Comparing nanobody variants against a PemK/MazF family toxin

This site on a bacterial PemK/MazF family toxin, from a type II toxin-antitoxin system, posed a mixed chemical problem. Its strands and loops placed basic side chains, small polar groups and nonpolar patches close together. A nanobody had to cover the nonpolar surface while compensating the polar groups for the water it displaced.

Target sequence: MTGSSDQPFIRRDVVLVNFLFSEETGSKRRPVLVLSSPEYHQGRQESVVAAVTSNTRRVLPGDLLMDDWEHAGLPLPSVVTGIIRTIKQGMIERKLGQVSDKDMANVEINLINTLGLKG

Starting nanobody: DVQLVESGGGLVQAGGSLRLSCAASGFTSSDYNGYWGRQAPGKGREWVSGISWDGSIIAYASSVKGRFTISRDNAKNTLYLQMNNLKPEDTALYYCARIELGIIDSYYWGQGTQVTVSS

Folding the sequences together gives this model.
């Protein structure tokens, strides 16, 4: 209700992010999957995300071709990439949906492997 | 400058049909996924239909499946939505979107065209 605990976006949310990197033209909107926990979001302005693409022609190690992209609010088959970024929470425009339980479990397996963590 | 312009909206009686067009300019490639979304008064945006760059993958929201048909004409750089058997619940601002494919998707939207279905 107050402060960072009121954040509308949580882990597993697929959201649109507004990247304001252009000097002369508008921003670009890109879908991402929120990876960081609500506790991580408290007391800071950052969120950790994975980029999402509908370019299914290149699925690299660490990428997940989603089983249920519709549940995630995506209109076409999509990949949760292994491209991990820290963004500002204020860059998040809106929620598209959430990844399914099955897809999120597989994303988590891929993250453990990508980051070389012992799981 | 890149631009997406929708046309073909209007007032139609329930059970009627409309064909929406989305003309793109300023884009130099057919390497994009296209989709149609809509926003009804007082509601959030929802996706309606998507079509892949080569047309081989087509998806529809369950509320429109069997009534709407998405198509693309890459030679004319135009995306279409044929809407049949329209219902009052289909009343919304319809907008097209282009998802430019790359390492990370870039989303572009048009301004939308109003569809109003009278009972």
């Amino acid at each position: 209700m107050t402060g960072s605990s009121d954040q509308p976006f949580i882990r597993r949310d697929v959201v649109l992010v507004n990247f304001l990197f252009s000097e002369e033209t508008g921003s670009k909107r890109r879908p991402v999957l929120v990876l960081s926990s609500p506790e991580y979001h408290q007391g800071r302005q950052e969120s950790v995300v994975a980029a999402v693409t509908s370019n299914t022609r290149r699925v690299l190690p660490g990428d997940l071709l989603m089983d249920d992209w519709e549940h995630a609010g995506l209109p076409l088959p999509s990949v949760v990439t292994g491209i991990i970024r820290t963004i500002k929470q204020g860059m998040i425009e809106r929620k598209l949906g959430q990844v399914s339980d099955k897809d999120m479990a597989n994303v988590e397996i891929n993250l453990i492997n990508t980051l070389g963590l012992k799981g | 400058d890149v631009q997406l312009v929708e046309s073909g909206g209007g007032l139609v009686q329930a059970g009627g049909s409309l064909r929406l067009s989305c003309a793109a300019s300023g884009f130099t490639s057919s390497d994009y996924n296209g989709y149609w979304g809509r926003q009804a008064p007082g509601k959030g945006r929802e996706w309606v239909s998507g079509i892949s760059w080569d047309g081989s993958i087509i998806a529809y929201a369950s509320s429109v499946k069997g009534r709407f048909t998405i198509s693309r004409d890459n030679a004319k750089n135009t995306l279409y939505l044929q809407m049949n058997n329209l219902k009052p619940e289909d009343t919304a601002l319809y907008y097209c979107a282009r998802i430019e494919l790359g390492i990370i998707d870039s989303y572009y939207w048009g301004q939308g065209t109003q569809v109003t279905v009278s009972s």

Every structure here was predicted, and every binding outcome was computed from those models rather than measured. Numbering is sequential along each chain and follows no antibody scheme. Residues belong to the nanobody unless marked as the target's. Each candidate was compared with the baseline, the best design up to that point.

1. With I103->P/I104->M in CDR3, predicted affinity rose sharply. I104 had rested against target R30, while the longer, flexible methionine reached target A51 as well. Position 103 made only glancing contacts before and after, though proline may have stiffened the loop. The G102 backbone switched its hydrogen bond from target N55 to T53, and D105 traded a backbone bond to target R30 for one to the backbone of target V52. Neither replacement could be credited alone, and both entered the baseline.

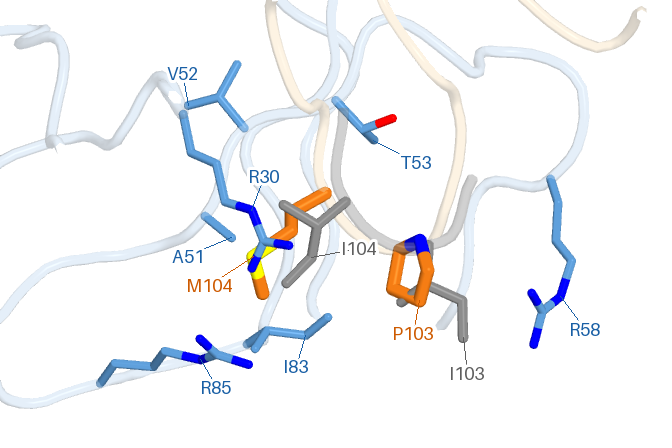
I103->P/I104->M near target R30, A51, T53 and I83, with old side chains in gray, new ones in orange and target residues in blue. Each close-up shows one of several predicted models, with close polar atoms joined by dashes; some don't hold up in repeat predictions, and the text doesn't count them.

2. The candidate W53->Y/P103->E/M104->I was expected to be a much weaker binder. In CDR2, tyrosine lay against target R57 as tryptophan had. In CDR3, E103 found no stable partner, I104 no longer reached target A51, and D105 lost its backbone bond to target V52. This suggested that the improved CDR3 fit had come undone, although the three effects could not be separated.

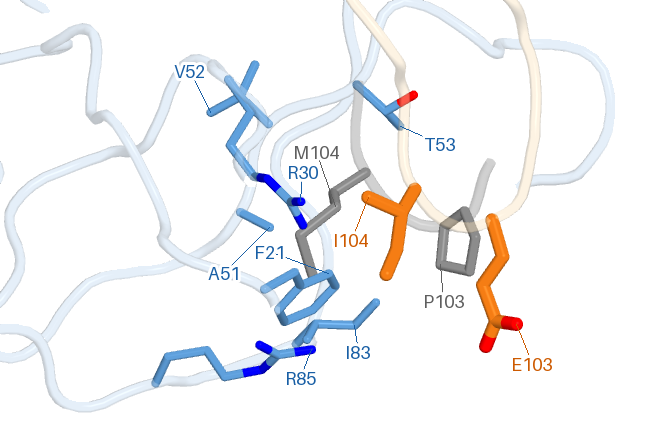
P103->E/M104->I beside target R30, A51, V52 and T53.

3. D105->Y in CDR3 made predicted affinity fall steeply. The aspartate had nestled against target P31, T53 and S54, hydrogen-bonding to the last two and to the backbone of target S54. The tyrosine variant could not be placed reliably on the target. A bulky ring was probably a poor substitute for a compact carboxylate that accepted several hydrogen bonds.

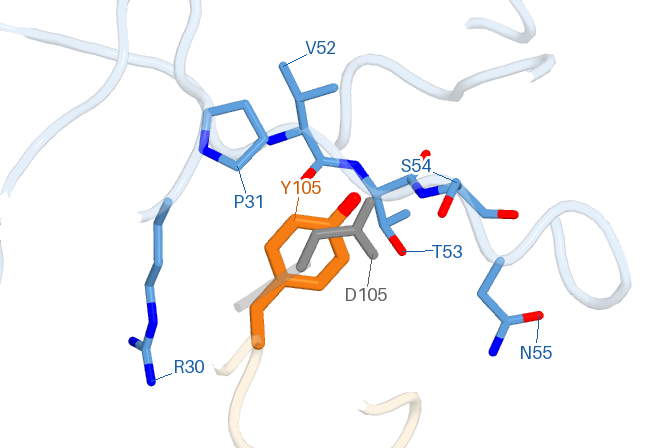
D105->Y laid onto the baseline's pose, with target P31, V52, T53 and S54.

4. For A59->V/D105->S, predicted affinity fell a long way. A59 in CDR2 had only brushed target P75, whereas D105 had held a polar network. No dependable binding arrangement emerged. Serine was plausibly too short to maintain that network, but the valine may also have contributed.

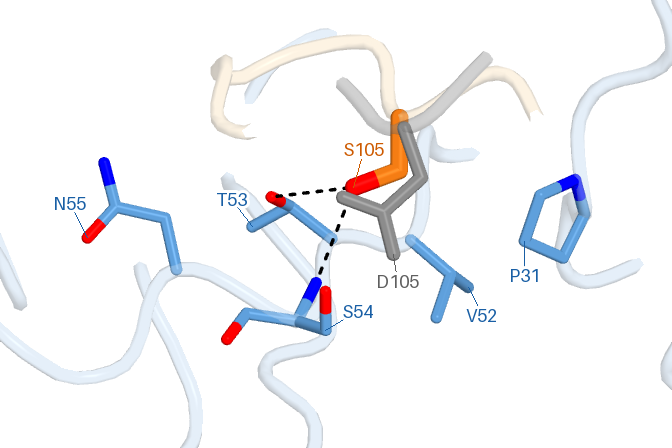
D105->S with target P31, V52, T53 and S54.

5. N33->L in CDR1 was expected to give a far weaker binder. Asparagine had hydrogen-bonded to both the side chain and backbone of target S54 while touching target L76. Leucine offered similar size with no polar groups, and the modelled complex became uncertain, suggesting that the amide mattered.

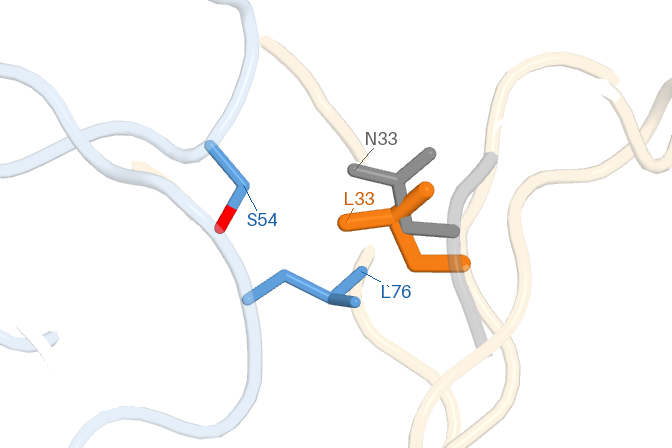
N33->L next to target S54 and L76.

6. After L101->R in CDR3, predicted affinity fell. Leucine had leaned on target N55, but arginine only grazed target S54 and N55. Target R57 lost its salt bridge with D31 and its packing with W53, and N33 lost its bond to the backbone of target S54. Looser packing and added positive charge near target R57 were possible causes.

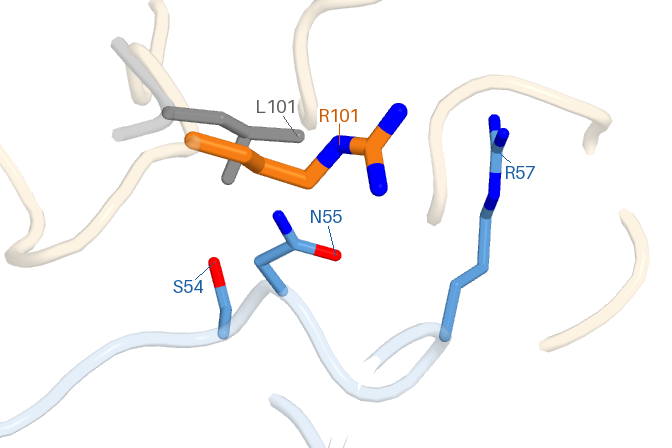
L101->R near target S54, N55 and R57.

7. The CDR3 replacement G102->A brought a large fall in predicted affinity. Glycine's backbone had hydrogen-bonded to target T53. Alanine kept no consistent contact, and the backbone bond between D105 and target V52 also disappeared. Even a methyl group seemed to disturb this part of the loop.

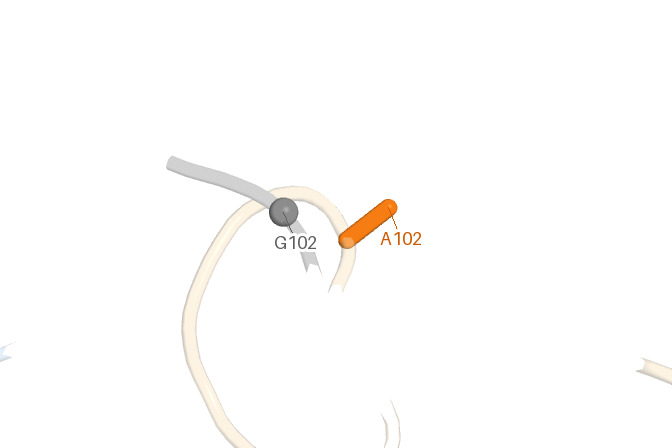
Close-up of G102->A in the nanobody.

8. With M104->D, the nanobody was expected to be a much weaker binder. Methionine's packing against target R30 and A51 vanished, as did the bond from G102 to target T53. Aspartate formed no lasting salt bridge with target R30, which suggested that nonpolar reach was more useful here than opposite charge.

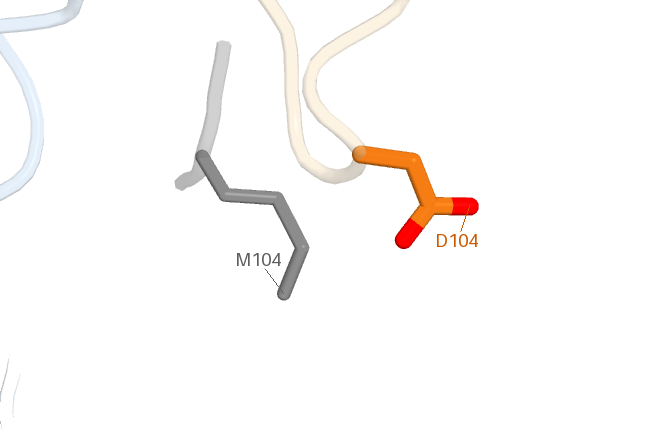
M104->D, with the baseline nanobody laid onto the candidate's pose.

9. D105->E sent predicted affinity sharply down. Glutamate preserved the charge and added just one methylene, yet the models gave no trustworthy placement. Together with the tyrosine and serine candidates, this implied that bonding to target T53 and S54 depended on aspartate's exact geometry.

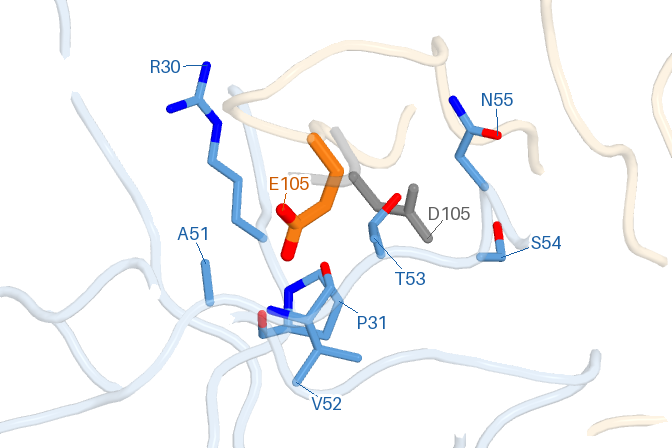
D105->E superimposed on the baseline's pose, with target P31, V52, T53 and S54.

10. With L101->I, predicted affinity rose. Isoleucine kept leucine's contact with target N55, and framework W47 gained one with target G73. Branching nearer the backbone may have suited the loop, though the contacts offered no clear explanation. The D31 salt bridge to target R57 and the N33 bond to the target S54 backbone were lost, just as in candidate 6, so neither appeared essential. I101 joined the baseline.

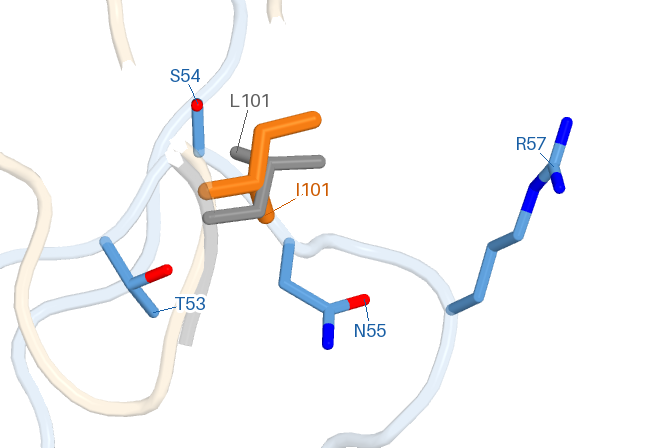
L101->I beside target T53, S54, N55 and R57.

11. The candidate carrying G102->T was expected to be a far weaker binder. Threonine retained the backbone hydrogen bond to target T53, so the contacts did not explain the result. As with alanine, a side chain may have strained a conformation that glycine adopted easily.

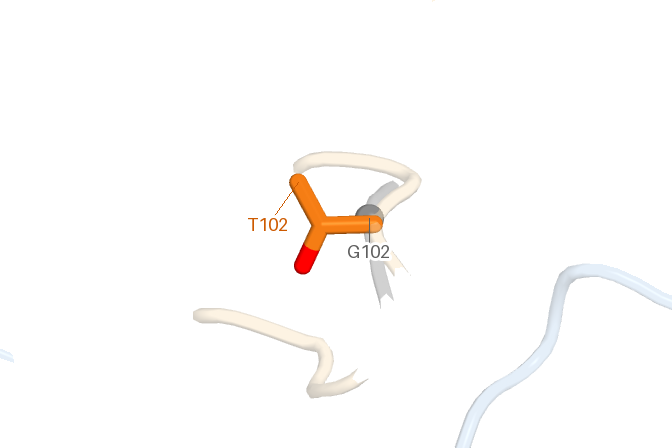
Close-up of G102->T in the nanobody.

12. Under I101->Q/P103->Y/D105->Y, predicted affinity fell heavily. The original residues had packed against target N55, skimmed target T81 and I83, and bonded to the target's V52 to S54 stretch, respectively. No reliable complex was obtained for the variant. D105->Y had been damaging alone and might have sufficed, leaving the other two replacements unjudged.

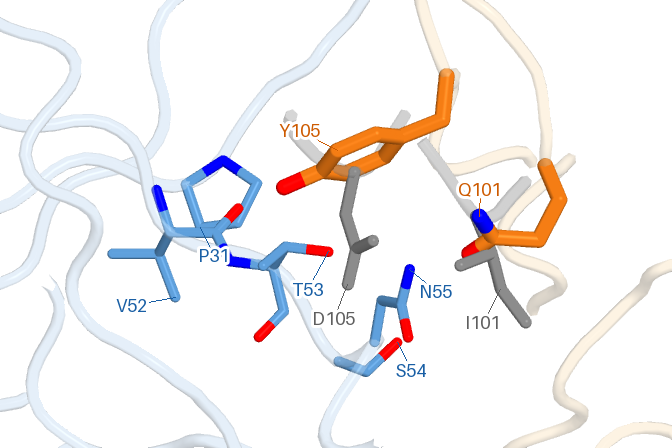
I101->Q/D105->Y laid onto the baseline's pose, with target P31, T53, S54 and N55.

13. I51->W/S106->R was expected to make a much weaker binder. Position 51 in CDR2 stayed in marginal contact with target L76. In CDR3, serine's hydrogen bond to target R30 gave way to an arginine pressed against target K28. Repulsion between the positive charges was a likely cost, although the bulky tryptophan could have added its own.

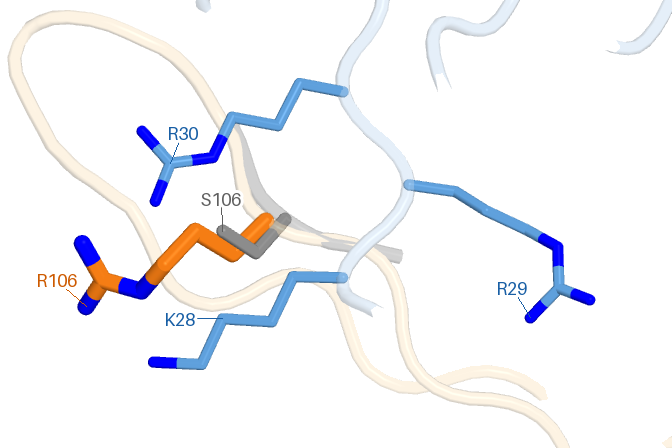
S106->R alongside target K28, R29 and R30.

14. Following G102->Q, predicted affinity fell steeply. The backbone bond to target T53 was lost, and glutamine merely brushed target N55. Three different side chains had now fared badly here, supporting the inference that the loop needed glycine's small size or backbone freedom.

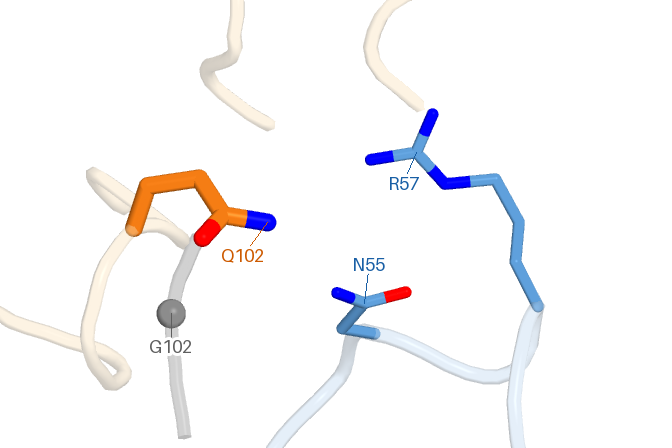
G102->Q with target N55 and R57.

15. N33->G caused a large drop in predicted affinity. Removing the side chain eliminated the hydrogen bond to target S54 and the contact with target L76. New packing elsewhere, including M104 against target F19, did not compensate. Both glycine and leucine lacked the amide that this position appeared to need.

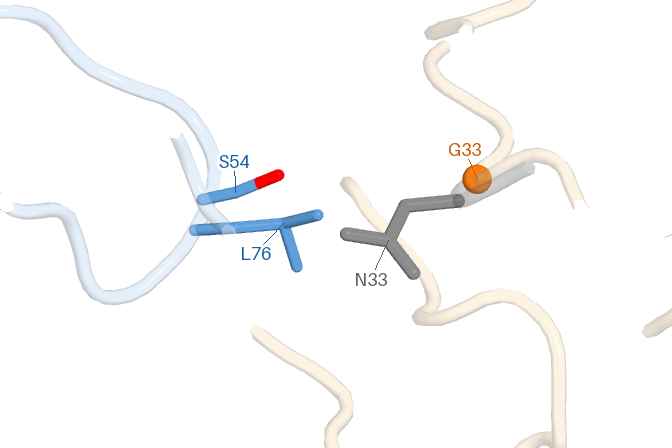
N33->G beside target S54 and L76.

16. The combination G50->F/I101->Q/Y107->Q was expected to be a far weaker binder. G50 in CDR2 had sat at the edge of target P75 and L76, and I101 against target N55. Y107 in CDR3 had covered target L16, R29 and P31 while pairing backbones with target R29. The variant's position on the target was uncertain. Crowding at 50 and loss of the ring at 107 were both plausible causes, but no replacement was isolated.

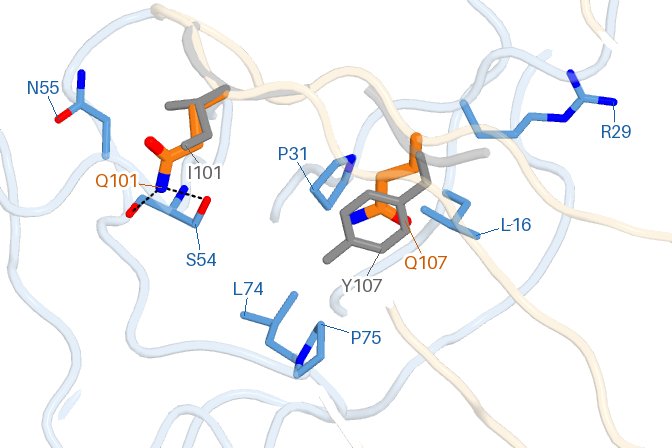
I101->Q/Y107->Q with target L16, R29, P31 and N55.

17. With G34->M/W53->Y/Y108->E, predicted affinity rose. The old residues had only lightly touched target L76, R57 and K28, respectively. Y53 kept its light contact, while M34 in CDR1 and E108 in CDR3 had no steady partner. Elsewhere, M104 gained target F19 and S106 lost its bond to target R30. These contacts did not readily explain the gain. Methionine may have supported the nanobody's fold, or glutamate may have complemented the basic surface from a distance. All three replacements were kept.

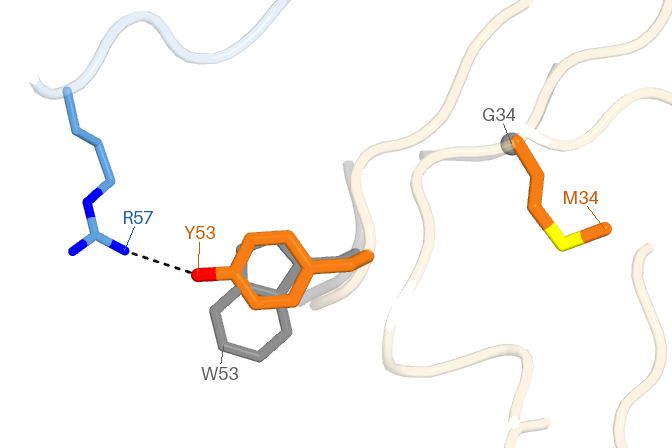
G34->M/W53->Y with target R57.

Candidate 17 was the best design overall and was expected to be a much stronger binder than the start. It carried G34->M/W53->Y/L101->I/I103->P/I104->M/Y108->E.

Final nanobody: DVQLVESGGGLVQAGGSLRLSCAASGFTSSDYNMYWGRQAPGKGREWVSGISYDGSIIAYASSVKGRFTISRDNAKNTLYLQMNNLKPEDTALYYCARIEIGPMDSYEWGQGTQVTVSS

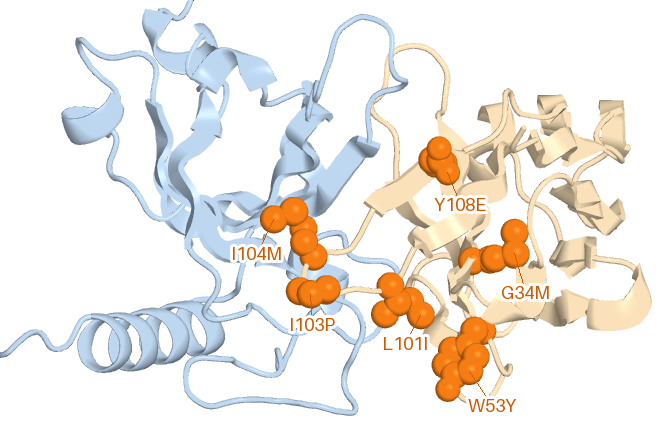
The final complex, with the target in pale blue, the nanobody in pale orange and side chains that differ from the start as orange spheres.

For this target, the predictions favored a precise polar center surrounded by nonpolar packing. At the center, aspartate at 105, asparagine at 33 and glycine at 102 hydrogen-bonded to the target's V52 to S54 stretch. Around it, they favored isoleucine at 101 against target N55 and, alongside proline at 103, methionine at 104 against target F19, R30 and A51. Aromatic residues completed the modelled interface, though none of these was tested alone: Y107 and W109 around target L16, and Y35 and W47 around target P75. The predictions disfavored reshaping D105, removing the amide at 33, adding a side chain at 102, and placing aspartate at 104 or arginine at 101. Less certainly, they also argued against positive charge at 106, next to target K28.